The target is a DUF35 domain-containing protein from Natrialbaceae: MQPWFVDFAEGIDDGDPIYLACAECGSTALPPRTVCPECGTRTLEERSLAETATVTASTTIFSSIPEFADETPYTVVIAAFDEGVQLTGQLRGADEVDRGESVTVNVEERGDDEWLITFSPTD

The starting binder is an antibody Fv: VH: QVQLVESGGGVVRPGRSLRLSCAASGFTLEFYDMNWVRQAPGKGLEWVAYISDDGSDKYYRDSVKGRFTISRDDSKNTLYLQMNSLRTEDTAVYYCARVRTIYFSSYSTPTFLDVWGLGTTVTVSS VL: DIVMTQSPLSLSVTPGEPASISCRSSQSLGLSLSSEFADWYLQKPGHSPQLLIYLTLNRASGVPDRFSGSGSGTEYTLKISRVEAEDVGVYYCMQADDSSSTFGQGTKLEIK

Modelled complex:
Amino acid sequence: MQPWFVDFAEGIDDGDPIYLACAECGSTALPPRTVCPECGTRTLEERSLAETATVTASTTIFSSIPEFADETPYTVVIAAFDEGVQLTGQLRGADEVDRGESVTVNVEERGDDEWLITFSPTD
Amino acid sequence: QVQLVESGGGVVRPGRSLRLSCAASGFTLEFYDMNWVRQAPGKGLEWVAYISDDGSDKYYRDSVKGRFTISRDDSKNTLYLQMNSLRTEDTAVYYCARVRTIYFSSYSTPTFLDVWGLGTTVTVSS
Amino acid sequence: DIVMTQSPLSLSVTPGEPASISCRSSQSLGLSLSSEFADWYLQKPGHSPQLLIYLTLNRASGVPDRFSGSGSGTEYTLKISRVEAEDVGVYYCMQADDSSSTFGQGTKLEIK
């Protein structure tokens, strides 16, 4: 239960995920902050996160928690956005993906205020 | 130059108390969950305690529950470990470590320890 | 309540040769998504631990690409493709669940 994460995931679902960035140094504040995590200034601005990211790692999960057991095997992707955010998600629309490939971020609602980040290959 | 520096270690008799401090610099402590990890002489790493970024969740290894209290003062950018009723088995180097999170889901998100302090030595002996 | 078991506990390697360290978790992986990953730490002699590999696969900043991680299920592996003298130290795997963290016993790597 992290309210900021629910808001962020809903932003991904709407196609406009919002994060905070420092107006002075450009550092990202995800989770949302009242001060810059790098320079300490209170000058933080809302910015939209890109829809696409670059794969930095992936692995296949063959045995998982009950919530995902019917989905095994599935691939987990770690992807980095140019803005400096990294996210982990389940792969959709392909069985595998290589490091350096472009992926599009999305989310799946799993229950009341429960969200899962997903990635799919970019067309 | 992200850095964690522990202090407050020393030599004490069993049953006494110590308070360890972990000063963070180069980053804002408020944004991070934090751990204490210890290492007895000649032994491996042993997790001790965890505190969430807002301080609402704290967890301890069973052997220190009721004796140790993790806390934070984000206005001073400092993490603490209050160690009461010390035992000889608590003799170790104590490290603070920053928890990094790469988000995945609302209810489960993997973490790792990306920044470690220099360590402070606690010796409990008669 | 995870127990992480490393193998081997000690490794003596000729420079330039590969090394492999395995780590096995004792718990069912159906308890938490955090237990689907393992991290690796290196403690060089006289130093603090440092992050080497996070989330099974990813090298931390500044870690050479001769280090790689792999694994799934209850079995995780750290590989060094060509061991160098600077790689000496004790390697620890670590896994977390929702409320605790557990380190392996450590694997001491020495140069032969």

Binder residues are marked HC (heavy chain) or LC (light chain), and unmarked residues are the target's. Numbering is sequential along each chain. Every structure and binding outcome here is a computed prediction, and none has been measured.

The site is a face of strands flanked by loops. CDR-H3 lies at its center, pairing backbone to backbone with Thr88, Trp115 and Ile117 and reaching the helical Trp4 and Phe5. CDR-H1 meets the loop from Arg33 to Pro37. The light chain covers Ala57 to Thr59, Val76, Ile78 and the loop around Ile65. Each trial alters the best design so far, called the parent.

Trial 1 makes HC Ser106Arg and LC Glu36Arg/Arg59Gly. The serine hydrogen-bonds to the backbone of Asp113 and Trp115, LC Glu36 grazes Ile61, and LC Arg59 sits near the like-charged Arg99. The variant is predicted to bind the target worse. HC Arg106 forms salt bridges with Glu67 and Glu114, LC Arg36 meets Thr59, and LC Gly59 makes no lasting contact. The serine's bonds vanish and the pose shifts, suggesting that the new charge pairs cannot replace the backbone pairing.

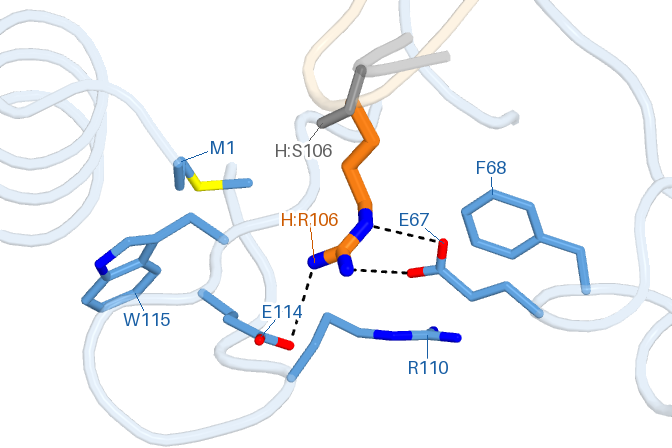
HC Ser106Arg near Glu67, Glu114 and Trp115, with the old binder laid onto the new pose, the old side chain gray, the new one orange and target residues blue. Only one of the repeated predictions is pictured each time, with dashes for its possible hydrogen bonds; the text follows the consensus of the predictions, so the two can differ.

Trial 2 makes HC Thr28Val/Pro110Leu and LC Leu31Lys. The threonine bonds to the backbone of Cys36 and Pro37, the proline has no steady contact, and the leucine brushes Ile65. With these changes in place, the binder is predicted to outbind the parent, and it becomes the new parent. HC Val28 keeps its packing and backbone pairing with Pro37, LC Lys31 stays peripheral, and HC Leu110 reaches Thr88. Added nonpolar contact on this central strand may help, though no change is tested alone.

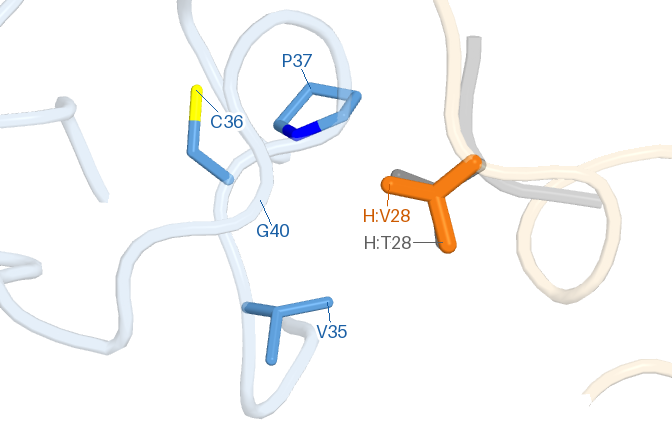
HC Thr28Val beside Val35, Cys36 and Pro37.

Trial 3 makes HC Val28Phe/Ser106Ala/Tyr107Phe. The valine rests on Pro37, the serine bonds to Asp113 and Trp115, and the tyrosine bonds to Glu114. The variant shows reduced predicted binding. HC Phe28 spreads along Pro37 to Gly40, but HC Ala106 and HC Phe107 lack hydroxyls and lose their side-chain hydrogen bonds, which may outweigh the extra packing.

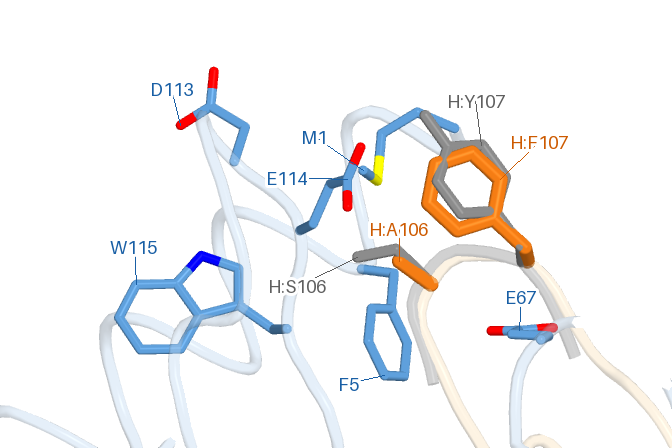
HC Ser106Ala/Tyr107Phe near Asp113, Glu114 and Trp115.

Trial 4 makes HC Ser108Gly/Phe112Trp and LC Lys31Pro. The serine bonds to Glu67, the phenylalanine has no stable target contact, and the lysine grazes Ile65. On this prediction, the changes would make binding weaker. Glu67 loses its bonds from both HC 108 and HC Ser105, while HC Trp112 and LC Pro31 add no contact. The lost bonds could be responsible, as could altered loop flexibility from glycine and proline.

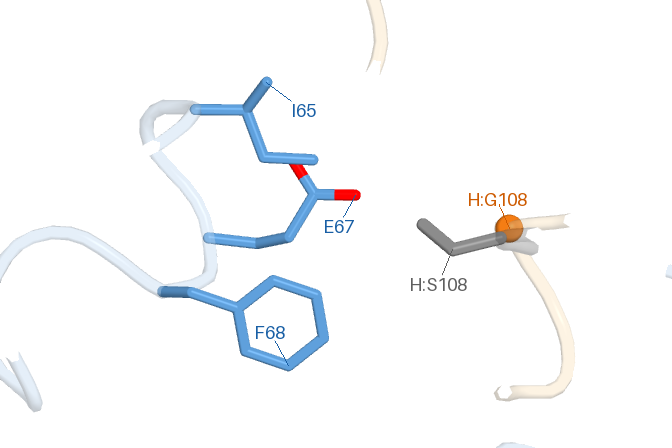
HC Ser108Gly beside Ile65, Glu67 and Phe68.

Trial 5 makes LC Leu33Gly alone, at a residue lightly touching Ser64, Ile65 and Tyr74. Grafting it onto the parent greatly loosens the predicted grip. The glycine makes no steady contact, HC Ile102 leaves Gln86 and Leu87, and HC Tyr103 loses its backbone pairing with Thr88. The leucine's light contacts hardly explain so large a loss, so it may support the shape of the binding loops.

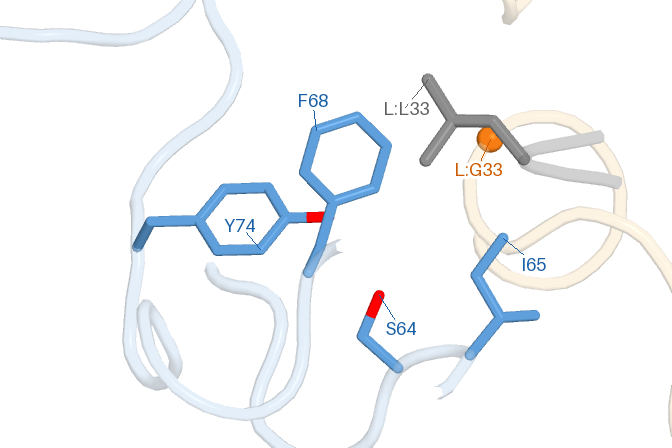
LC Leu33Gly among Ser64, Ile65, Phe68 and Tyr74.

Trial 6 makes HC Tyr107Lys and LC Glu36Gln/Asn58Leu. The tyrosine contacts Met1 and Glu114, the glutamate lies against Ile61, and the asparagine bonds to Thr56. The variant is predicted to bind about as well, and the parent stays. HC Lys107 forms a salt bridge with Glu114, LC Gln36 skims Ser63 and Ser64, and LC Leu58 settles against Ala57 and Ile78. Gains and losses plausibly cancel.

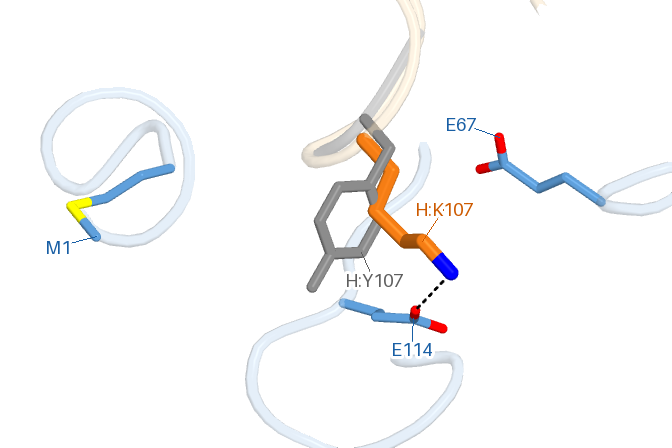
HC Tyr107Lys near Met1, Glu67 and Glu114.

Trial 7 makes HC Ile102Val/Ser105Asp and LC Tyr54Val. The isoleucine covers Gln86 to Thr88, the serine bonds to Glu67, and the framework tyrosine bonds to Gln86. With these in place, the binder is expected to underperform the parent. HC Val102 only grazes Thr88, LC Val54 loses Gln86, and HC Asp105 puts a negative charge beside Glu67. Both repulsion and shorter reach are likely costs.

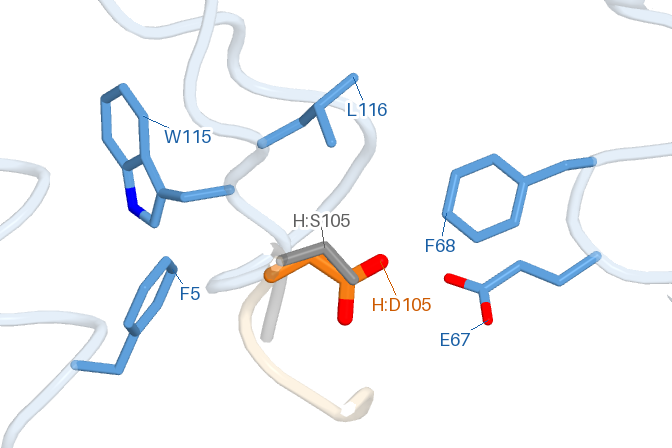
HC Ser105Asp beside Glu67, Phe68 and Leu116.

Trial 8 makes HC Tyr103Ala/Ser106Thr and LC Leu29Ala. The tyrosine nests against Trp4, Phe5 and Pro31, the serine bonds to Asp113 and Trp115, and the leucine touches Ser63 and Ser64. The variant shows reduced computed binding. HC Ala103 loses Pro31, LC Ala29 loses Ser63, and HC Thr106 gains bonds to Gln2 but gives up Asp113. Removing a ring from a nonpolar patch probably contributes.

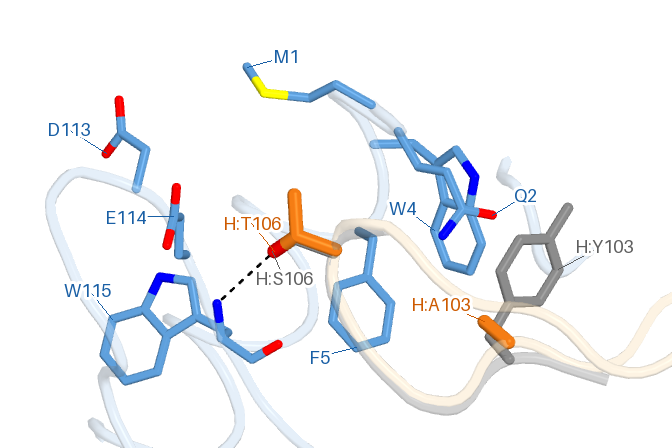
HC Tyr103Ala/Ser106Thr near Gln2, Trp4, Phe5 and Trp115.

Trial 9 makes HC Gly26Phe/Ser108Arg and LC Ser32Ile. HC Gly26 brushes Glu38, HC Ser108 bonds to Glu67, and LC Ser32 brushes Ile65. On this prediction, binding would be weaker. HC Arg108 forms a salt bridge with Glu67, but neither new hydrophobic residue gains real contact, and HC Ile102 slips off Gln86 and Leu87. The added bulk may disturb how CDR-H3 sits.

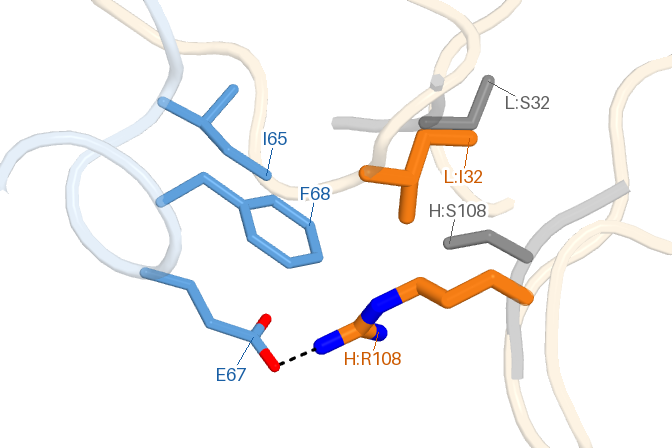
HC Ser108Arg and LC Ser32Ile near Ile65, Glu67 and Phe68.

Trial 10 makes only LC Ser32Tyr, at the same serine beside Ile65. Grafting it onto the parent loosens the modelled grip. The ring still only skims Ile65, and HC Ile102 again loses Gln86 and Leu87, although contacts appear elsewhere. A large residue here seems to alter the binder's seating without finding a partner of its own.

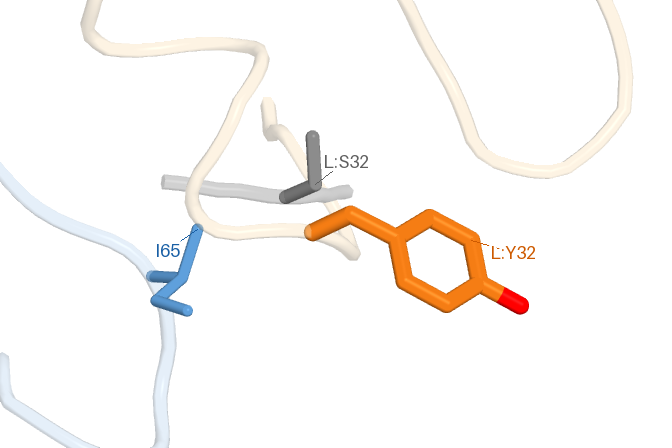
LC Ser32Tyr beside Ile65.

Trial 11 makes HC Ile102Leu, where the isoleucine lies along Gln86, Leu87 and Thr88. The variant is predicted to bind better and becomes the parent. The leucine keeps only Gln86, and HC Tyr103 loses its backbone pairing with Thr88, so the contacts do not explain the gain. Moving the side-chain branch away from the backbone may ease the fit.

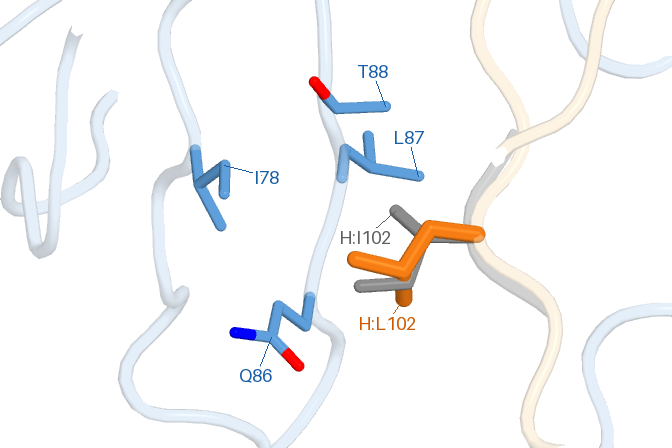
HC Ile102Leu near Ile78, Gln86, Leu87 and Thr88.

Trial 12 makes HC Ser105Phe, replacing a serine that bonds to Glu67 and touches Leu116. With it in place, the binder is predicted to underperform the parent. The ring contacts Glu67, Phe68, Arg110 and Glu114 to Leu116, yet Glu67 loses its hydrogen bonds from this position and HC Ser108. As with aspartate, the likely lesson is that a small, neutral donor suits this spot.

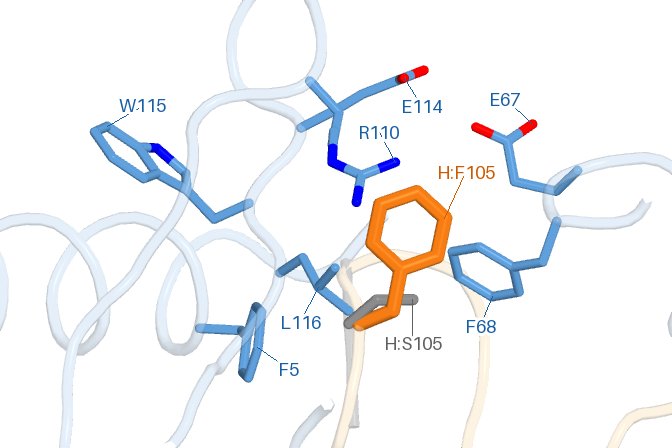
HC Ser105Phe among Glu67, Phe68, Arg110 and Leu116.

Trial 13 makes HC Phe31Leu and LC Leu29Asn/Lys31Ile. The phenylalanine spans Arg33, Val35 and Pro37, the leucine touches Ser63 and Ser64, and the lysine grazes Ile65. The variant shows reduced predicted binding. HC Leu31 loses Val35, LC Asn29 disengages, and LC Ile31 remains peripheral. Lost packing is the likely cost, even though HC Tyr103 regains its pairing with Thr88.

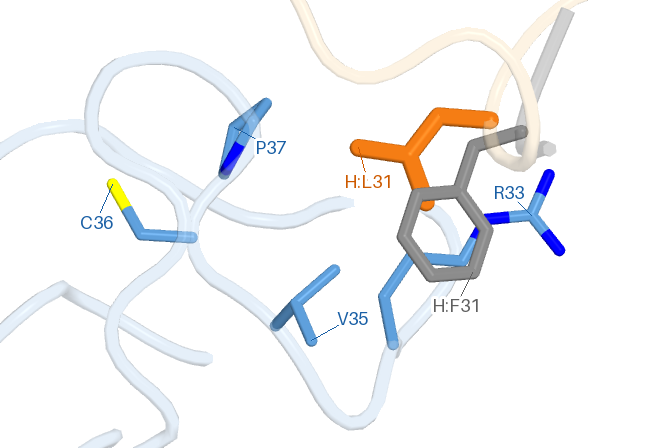
HC Phe31Leu beside Arg33, Val35 and Pro37.

Trial 14 makes HC Tyr107Leu and LC Glu36Gln/Asn58Ser. The tyrosine contacts Met1 and Glu114, the glutamate touches Ile61, and the asparagine meets Thr56 and Ile78. On this prediction, the changes would make binding stronger, and all are carried forward. LC Gln36 bonds to Ser64 and the backbone of Ser63 and Ile65, HC Leu107 rests on Glu67, and LC Ser58 keeps only light contact. HC Tyr103 pairs with Thr88 again. An amide can donate hydrogen bonds where a carboxylate cannot, which may suit this loop. However, the same glutamine forms no such network in trial 6, so its benefit seems to depend on the accompanying changes.

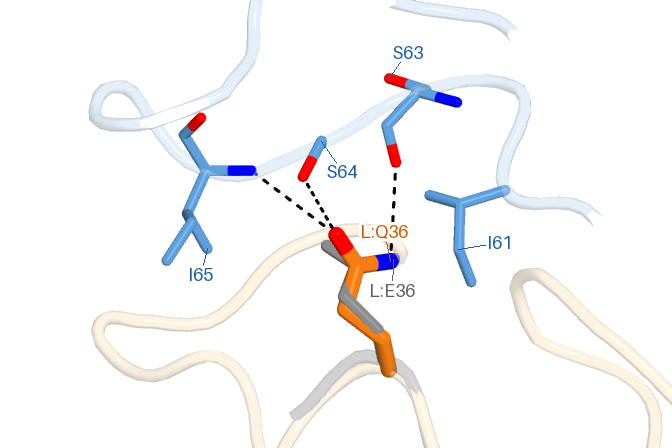
LC Glu36Gln beside Ile61, Ser63, Ser64 and Ile65.

Trial 15 makes HC Gly26Asn and LC Phe37Trp/Arg59Tyr. The glycine brushes Glu38, the phenylalanine sits against Thr59 and Val76, and the arginine lies near Arg99. Grafting these onto the parent loosens its predicted grip. HC Asn26 and LC Trp37 keep the old contacts, and LC Tyr59 removes a like-charge pairing, so the contacts leave the loss unexplained.

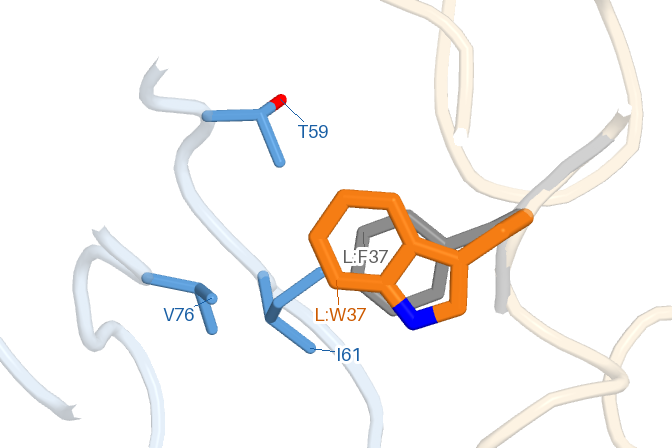
LC Phe37Trp near Thr59, Ile61 and Val76.

Trial 16 makes HC Tyr32Arg/Arg100Pro/Tyr103Arg. HC Tyr32 bonds to Glu38, HC Arg100 bonds to Gln86, and HC Tyr103 lies against Trp4, Phe5 and Pro31. The variant is predicted to bind far worse. It cannot be placed reliably on the target, so its contacts are unknown. A charge in the nonpolar patch and a proline near the base of CDR-H3 are both plausible causes.

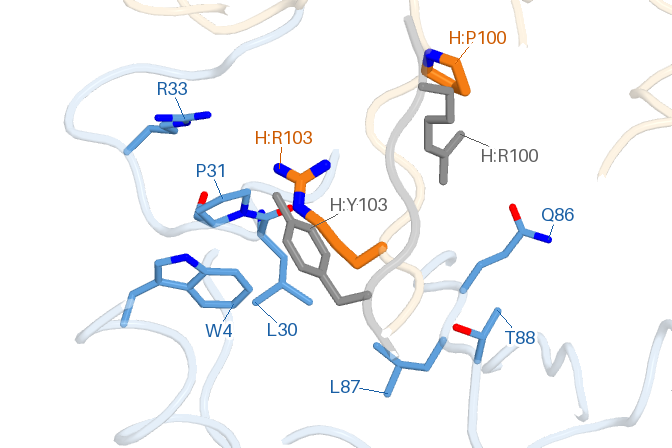
HC Arg100Pro/Tyr103Arg laid onto the earlier design's pose, near Trp4, Pro31, Gln86 and Thr88.

Trial 17 makes HC Phe31Val/Phe104Met/Ser108Gly. HC Phe31 covers Arg33, Val35 and Pro37, and HC Ser108 bonds to Glu67. HC Phe104 sits among Phe68, Val76, Thr88 to Gln90 and Leu116. With these changes in place, the binder is predicted to fall far below the parent. HC Val31 loses Val35, HC Met104 loses Phe68 and Gln90, and HC Gly108 loses Glu67. Weakening several anchors at once probably accounts for the size of the drop.

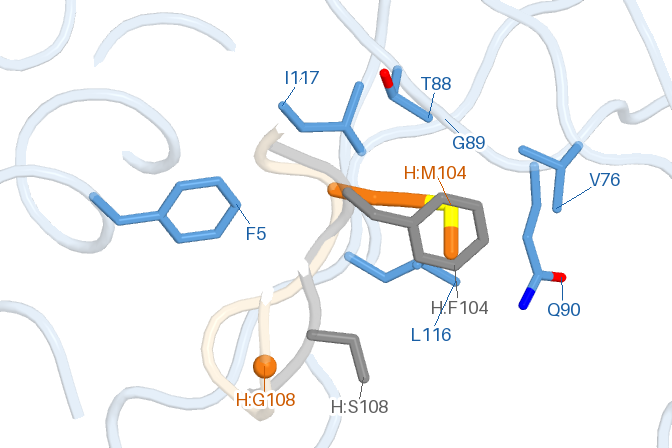
HC Phe104Met/Ser108Gly with Val76, Thr88, Gln90 and Leu116.

The best design is that of trial 14, which has a confidently modelled interface and is predicted to bind far better than the start. It carries HC Thr28Val/Ile102Leu/Tyr107Leu/Pro110Leu and LC Leu31Lys/Glu36Gln/Asn58Ser.

Its sequence is: VH: QVQLVESGGGVVRPGRSLRLSCAASGFVLEFYDMNWVRQAPGKGLEWVAYISDDGSDKYYRDSVKGRFTISRDDSKNTLYLQMNSLRTEDTAVYYCARVRTLYFSSLSTLTFLDVWGLGTTVTVSS VL: DIVMTQSPLSLSVTPGEPASISCRSSQSLGKSLSSQFADWYLQKPGHSPQLLIYLTLSRASGVPDRFSGSGSGTEYTLKISRVEAEDVGVYYCMQADDSSSTFGQGTKLEIK

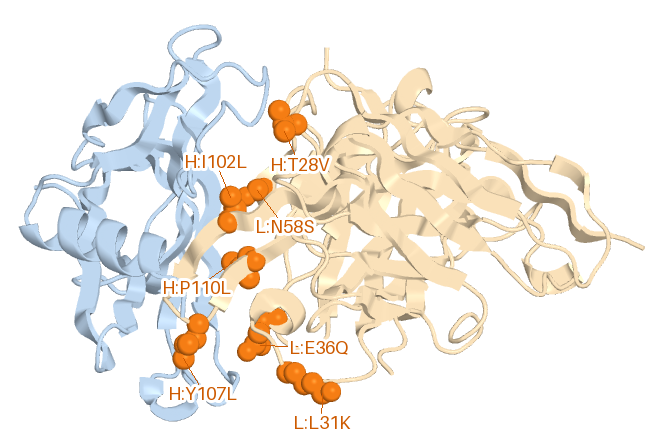
The whole final complex, with the target pale blue, the binder pale orange and side chains that differ from the start as orange spheres.

The predictions favor a CDR-H3 that pairs with the target's strands and presents aromatic rings at HC 103, against Trp4, Phe5 and Pro31, and at HC 104, among Phe68, Val76 and Leu116. Leucine is preferred at HC 102, the only gain traced to a single change, and fits at HC 107 and HC 110. Small, neutral hydrogen-bond donors suit HC 105 and HC 108, facing Glu67, and HC 106, facing the Trp115 backbone. Around this core, the favored design has phenylalanine at HC 31, partners for Gln86 in HC Arg100 and LC Tyr54, leucines at LC 29 and LC 33, and glutamine at LC 36 together with HC Leu107 and LC Ser58.

The predictions argue against glycine at LC 33, bulk at LC 32, an acid or a ring at HC 105, and replacing the central aromatics. New salt bridges to Glu67 or Glu114 bring no predicted gain in the combinations tried, so preserving the serines' hydrogen bonds looks the better way to meet this acidic patch.